Q: What surface does this nanobody cover on its target, a bacterial anti-sigma factor antagonist?

Target: MELNTNLENDVLIIEIIGHLDTVTAPVYEKKMLELMADNQLFAADCSQLDYVSSSGLRVLLMTLKTITNKGGKFILYGLQEPVLEVFKICRFDNLFSIVADKEAALQQIND

Starting nanobody: EVQLVESGGGVVQPGGSLRLSCVASRITEDVLAMAWYRQTPGNQRDWLATITFDGSTEYADSVKGRFTVSRDNAKNTVYLQMNSLRPEDTALYYCRDKLDNYWGQGTLVTVSS

Co-folded model of the target and the binder:
Amino acid sequence: MELNTNLENDVLIIEIIGHLDTVTAPVYEKKMLELMADNQLFAADCSQLDYVSSSGLRVLLMTLKTITNKGGKFILYGLQEPVLEVFKICRFDNLFSIVADKEAALQQIND
Amino acid sequence: EVQLVESGGGVVQPGGSLRLSCVASRITEDVLAMAWYRQTPGNQRDWLATITFDGSTEYADSVKGRFTVSRDNAKNTVYLQMNSLRPEDTALYYCRDKLDNYWGQGTLVTVSS
Repeated sequence: MELNTNLENDVLIIEIIGHLDTVTAPVYEKKMLELMADNQLFAADCSQLDYVSSSGLRVLLMTLKTITNKGGKFILYGLQEPVLEVFKICRFDNLFSIVADKEAALQQIND
Repeated sequence: EVQLVESGGGVVQPGGSLRLSCVASRITEDVLAMAWYRQTPGNQRDWLATITFDGSTEYADSVKGRFTVSRDNAKNTVYLQMNSLRPEDTALYYCRDKLDNYWGQGTLVTVSS
């Protein structure tokens, strides 16, 4: 798993690449805790996120709760169908803000 | 590894009530989606109800209004309250962790006069 960052218009774009599972979830969590210290607005590019386990879902939920508790926003875009199906099992598709692409994510953050 | 243990099954007369319990080896907030199923001899397991981490519930039409699923996070337990039981509710009842696909061993419910 790779996690790349790029700042655009005060929104931190987080590119999540590969698998978010039991092995990689701790790495994701540590990095996100560091980024959340200095940023409040996040857009996660999930277009190269190929697999999410229950451990992956739990750290995504922790990210959402932590960001929201600080008054920030966490928006996902580009979810692939297999990953979206896993989100639906937990009703995460109704919990997270999920949009089609980066432009939609940036627009929704400015609303 | 998550272990699921169902309990609370037994023999009850028609119109009666039972409460089933499913205890997970981890705290229930770590189990994001839990479901109840039942199985009669010669048939596949039928889905009955699901409860998610936020307490949201969903029910099969066959049990809507009679069965209620709930959770107690302090006890790592999910419940199935079954009211107005009928002979056709006689089955082996299972809980399932839907994300990690763990099943309990089942608890038998018999509705008979």

A: A mostly helical patch, where the target's nonpolar Leu57, Leu61, Ile89, Cys90, Phe92 and Leu95 lie alongside Ser54, Arg58 and a loop residue, Arg91. Every structure and binding effect here is computed, not measured. Numbering runs sequentially along each chain, without an antibody scheme. Each trial changes the best binder so far, called the template.

Q: Does valine 31 to isoleucine, in CDR1, improve binding?

A: Yes, it is predicted to, and it enters the template. Valine only grazes target Arg58 and isoleucine has no stable contact, so the contacts don't explain the gain.

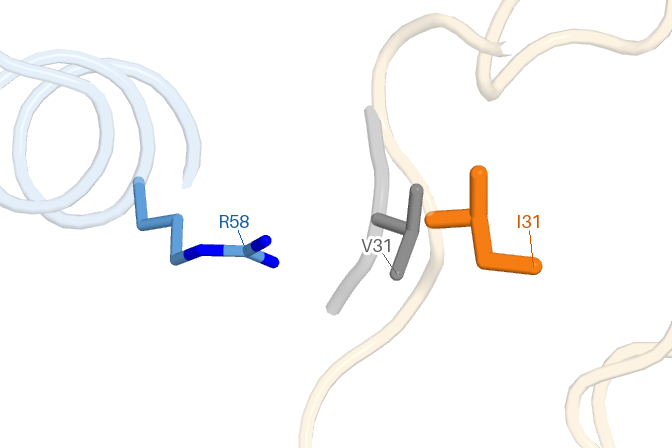
Valine 31 to isoleucine near target Arg58, with the old side chain gray, the new one orange and target residues blue. Only one of the repeated predictions is pictured each time, with dashes for its possible hydrogen bonds; the text follows the consensus of the predictions, so the two can differ.

Q: What's the likely effect of methionine 34 to leucine in CDR1, with lysine 98 to phenylalanine in CDR3?

A: A large predicted loss, with no reliable placement on the target. Binder Met34 has no lasting contact and Lys98 only brushes target Ile89, so the cause is unclear.

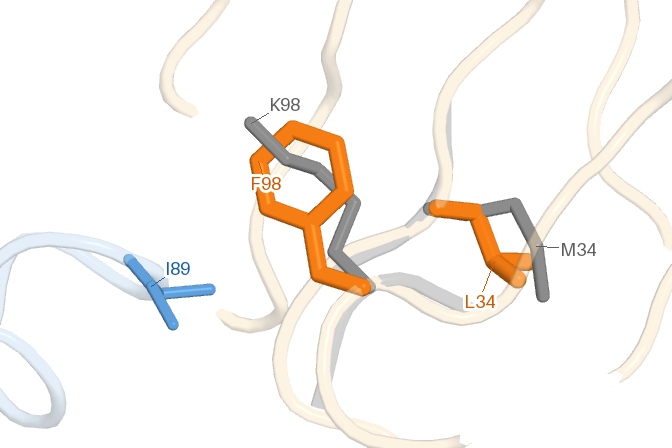
Methionine 34 to leucine and lysine 98 to phenylalanine, overlaid on the earlier pose with target Ile89.

Q: Is the binder worse or better after threonine 57 to aspartate in CDR2 and aspartate 100 to leucine in CDR3?

A: Much worse in the prediction, and its pose is uncertain. Leucine cannot keep Asp100's hydrogen bond to target Ser54, though the other change, near target Arg91, may also matter.

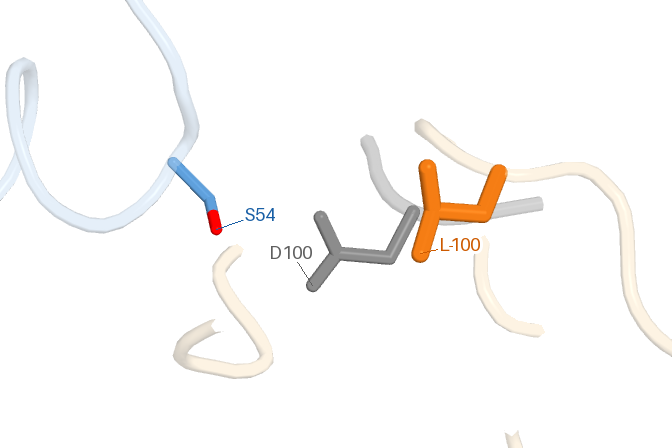
Aspartate 100 to leucine beside target Ser54.

Q: Does leucine 32 to aspartate in CDR1, with glutamate 58 to tryptophan in CDR2, help?

A: No, predicted binding is far worse, without a dependable pose. Binder Leu32 rests against target Leu57 and Arg58, where burying a charge is probably costly. Binder Glu58 hardly reaches the target, but a bulky replacement could contribute.

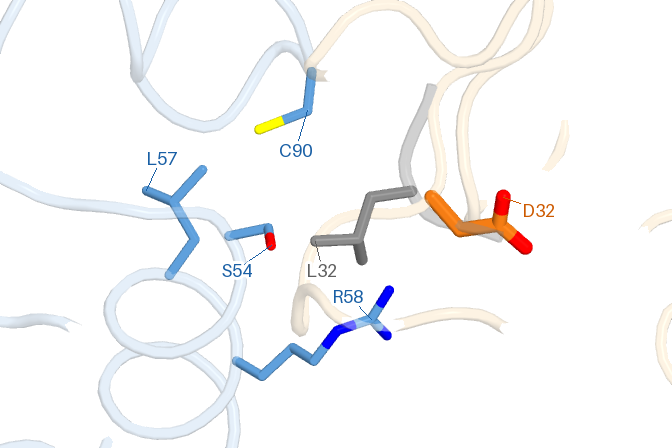
Leucine 32 to aspartate, overlaid on the earlier pose with target Leu57 and Arg58.

Q: What should we expect from leucine 32 to isoleucine with aspartate 100 to isoleucine?

A: A predicted loss. The pose shifts, residue 32 trades target Arg58 for Ser54, and binder Asp30 takes over hydrogen bonding to Ser54 from residue 100. Binder Glu29 and Asp30 both release Arg58, which may outweigh the new contacts.

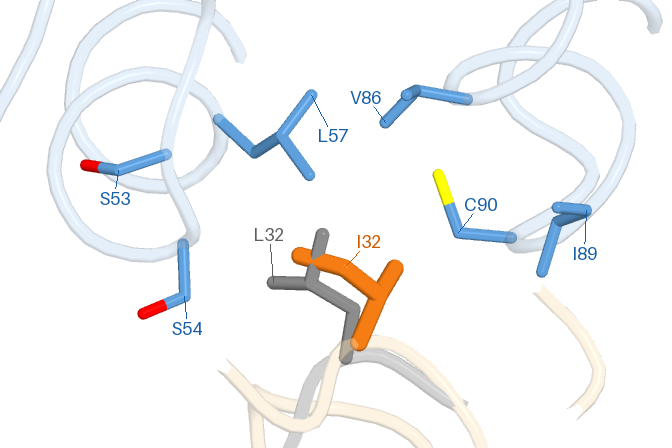
Leucine 32 to isoleucine near target Ser54 and Leu57, with the old binder overlaid on the new pose.

Q: Is binding weaker or stronger after alanine 33 to glycine in CDR1 and leucine 99 to glutamine in CDR3?

A: Far weaker, as modelled, with no convincing pose. Binder Ala33 covers target Ile89 and Cys90, while Leu99 meets target Ser54, Leu57 and Ile89. Removing a methyl group and adding a polar amide probably undermines this nonpolar packing.

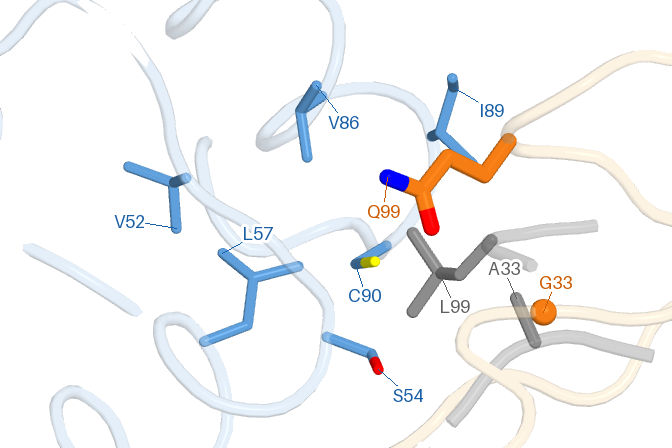
Alanine 33 to glycine and leucine 99 to glutamine near target Leu57, Ile89 and Cys90.

Q: Does aspartate 100 to serine improve binding?

A: No, it is predicted to weaken it, and the pose becomes uncertain. Serine can form hydrogen bonds, but may be too short to replace aspartate's bond to target Ser54.

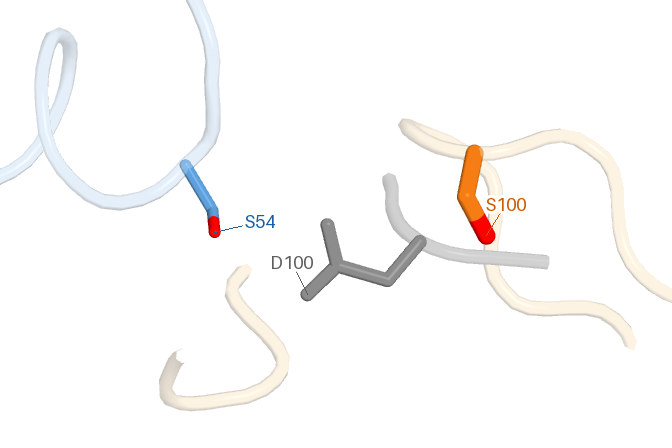
Aspartate 100 to serine beside target Ser54.

Q: What's the likely effect of leucine 32 to phenylalanine, with aspartate 54 to glycine in CDR2?

A: A large computed loss, leaving no trustworthy pose. The ring may crowd target Leu57 and Arg58. Binder Asp54 has no stable contact to lose, but glycine could loosen its loop.

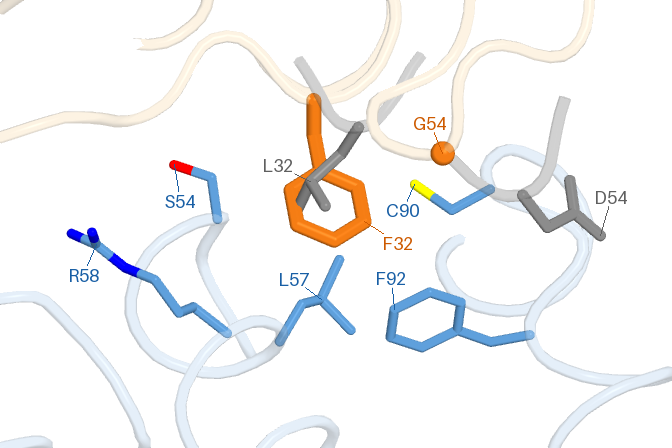
Leucine 32 to phenylalanine and aspartate 54 to glycine, with target Leu57, Arg58 and Phe92.

Q: Does glutamate 29 to phenylalanine, in CDR1, leave the binder worse or better than the template?

A: Far worse, by prediction, and no longer reliably placed. Glu29 lies against target Arg58 and forms a salt bridge with it. This template seems to depend on that pairing, which phenylalanine cannot supply.

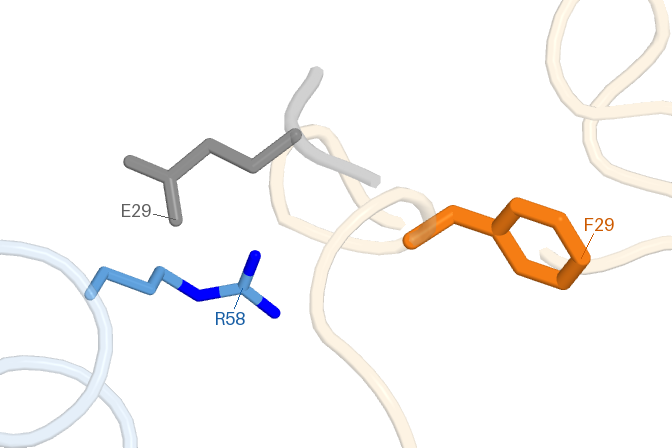
Glutamate 29 to phenylalanine, overlaid on the earlier pose with target Arg58.

Q: Do aspartate 30 to asparagine in CDR1 and threonine 52 to valine in CDR2 improve binding?

A: Yes, the prediction improves, and both join the template. Residue 30 keeps its backbone hydrogen bond to target Arg58, and residue 52 still sits against target Cys90 and Arg91. Swapping a hydroxyl for a methyl may suit that spot, but neither change is tested alone.

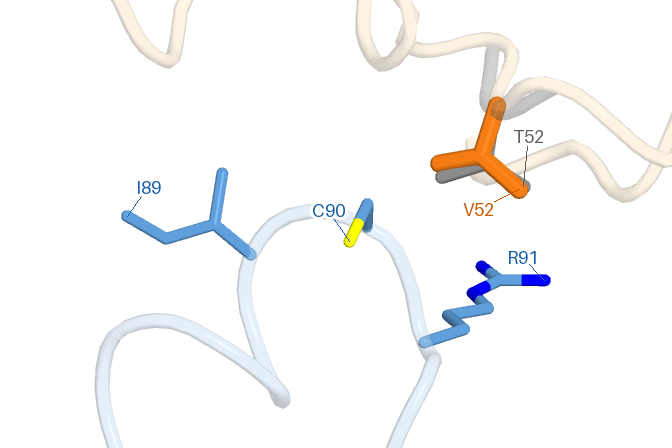
Threonine 52 to valine beside target Cys90 and Arg91.

Q: What's the likely effect now of glutamate 29 to phenylalanine with aspartate 54 to glutamine?

A: A predicted gain, and both carry forward. The longer Gln54 hydrogen-bonds to the backbone of target Cys90 and Arg91. Target Phe92 now meets binder Leu32 instead of Phe53, while contacts from Phe53 to target Leu95 and Ser56 to target Arg91 lapse.

Phe29 lies against target Arg58. In this template Glu29 already lacks its salt bridge, so replacing it may cost less than before, or Gln54 may compensate.

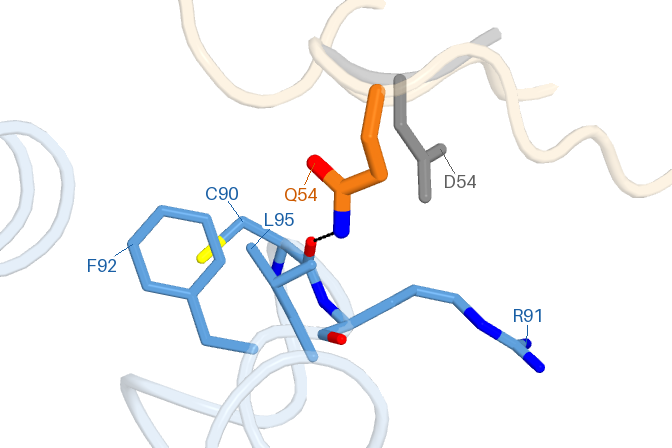
Aspartate 54 to glutamine beside target Cys90 and Arg91.

Q: Is binding worse or better after valine 52 to isoleucine and serine 56 to threonine, both in CDR2?

A: It is predicted to be much worse. Both positions keep their contacts and some packing appears elsewhere, but binder Gln54 loses its bond to the backbone of target Cys90. The added bulk may displace it.

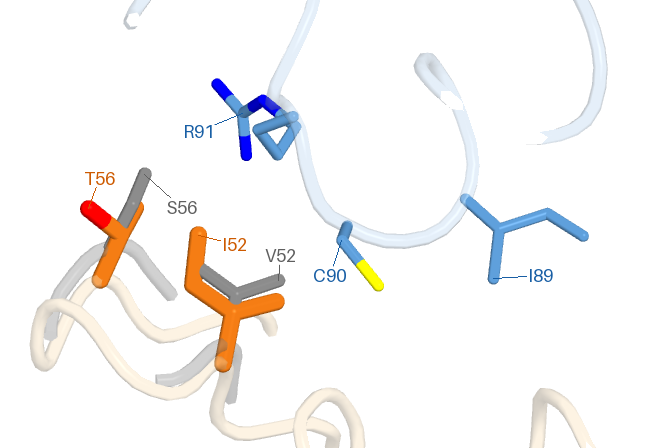
Valine 52 to isoleucine and serine 56 to threonine near target Cys90 and Arg91.

Q: Does phenylalanine 53 to isoleucine, in CDR2, help?

A: Yes, modelled binding improves, making this the template. Isoleucine only skims target Leu61, where the ring rests firmly, but binder Ser56 regains target Arg91 and Leu99 regains target Cys90. The smaller side chain may let the loops settle closer.

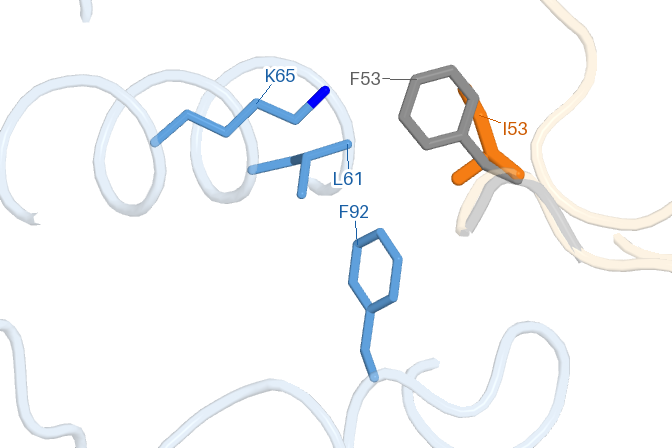
Phenylalanine 53 to isoleucine near target Leu61 and Phe92.

Q: What should we expect from glutamine 54 to leucine?

A: A predicted loss. Leucine reaches target Leu95 but gives up the hydrogen bonds to the target's backbone, and binder Leu32 and Leu99 lose some packing. The amide appears more useful here than a nonpolar contact.

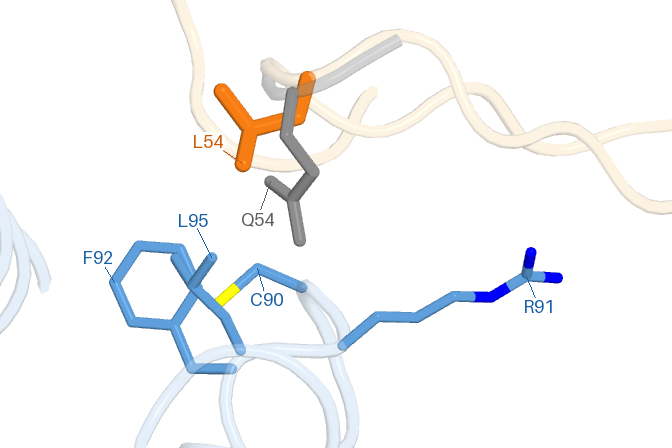
Glutamine 54 to leucine near target Cys90, Arg91 and Leu95.

Q: Is the binder weaker or stronger after asparagine 30 to aspartate and alanine 33 to valine?

A: Far weaker, as computed. Both positions keep their partners, but binder Leu99 loses target Leu57 and Cys90. Valine may act as a wedge, although the restored charge could also hurt.

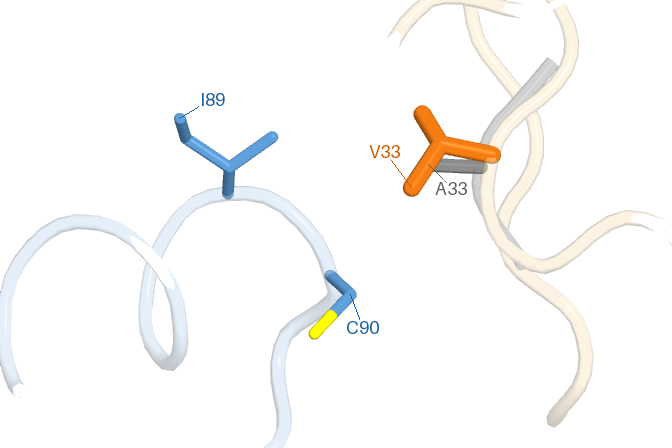
Alanine 33 to valine beside target Ile89 and Cys90.

Q: Do leucine 32 to methionine and leucine 99 to phenylalanine improve binding?

A: No, predicted binding falls sharply. Both touch more of the target, with Phe99 reaching its Ser53 and Val86, yet residue 32 leaves target Arg58 and Ala33 leaves target Cys90. Fit seems to matter more than reach.

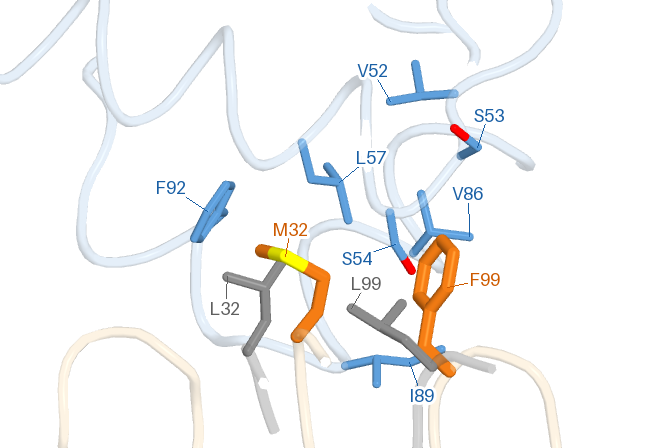
Leucine 32 to methionine and leucine 99 to phenylalanine near target Leu57, Val86 and Ile89.

Q: What's the likely effect of leucine 32 to isoleucine alone?

A: A large predicted loss. Isoleucine keeps leucine's partners and adds target Cys90, but binder Ala33 loses target Ile89, and Leu99 loses target Leu57 and Cys90. Branching nearer the backbone probably disturbs these neighbors.

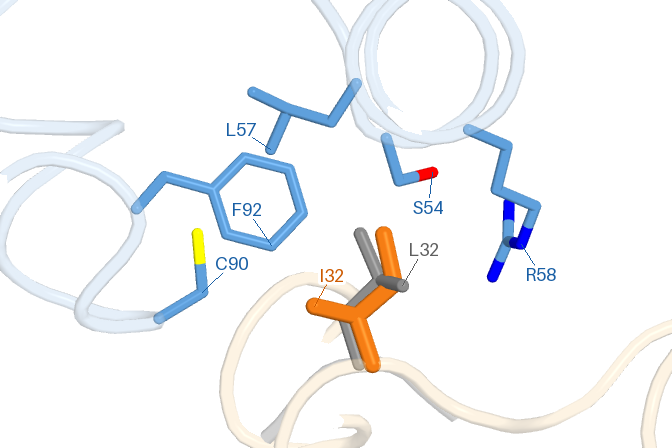
Leucine 32 to isoleucine among target Leu57, Arg58, Cys90 and Phe92.

Q: Which design comes out best?

A: The template carrying Phe29, Asn30, Ile31, Val52, Ile53 and Gln54. It is predicted to bind far better than the starting nanobody, with a confidently modelled interface.

Its sequence: EVQLVESGGGVVQPGGSLRLSCVASRITFNILAMAWYRQTPGNQRDWLATIVIQGSTEYADSVKGRFTVSRDNAKNTVYLQMNSLRPEDTALYYCRDKLDNYWGQGTLVTVSS

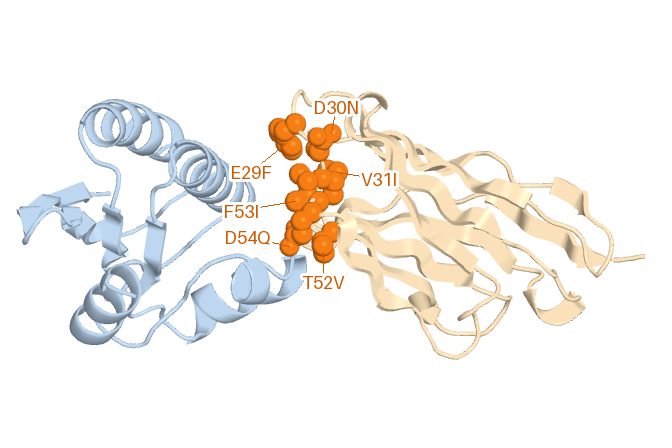
The final complex, with the target pale blue, the binder pale orange and side chains that differ from the start as orange spheres.

Q: What does this target want from a binder?

A: The predictions favor a closely fitted nonpolar center: binder Leu32, Ala33 and Leu99 over target Leu57, Ile89, Cys90 and Phe92. Beside it they favor binder Val52 against target Cys90 and Arg91, Ser56 against that same arginine, and isoleucine over phenylalanine at 53.

Around that center they favor hydrogen bonds from binder Gln54 to the target's backbone, Asp100 to target Ser54, and the backbone of Asn30 to target Arg58. Binder Phe29 also meets Arg58, but is favored only alongside other changes.

They disfavor replacing the binder's Leu32, Gln54 or Asp100. Paired changes also suggest avoiding a different size at 33, a polar or aromatic residue at 99, and extra bulk at 52 and 56, even when new contacts appear.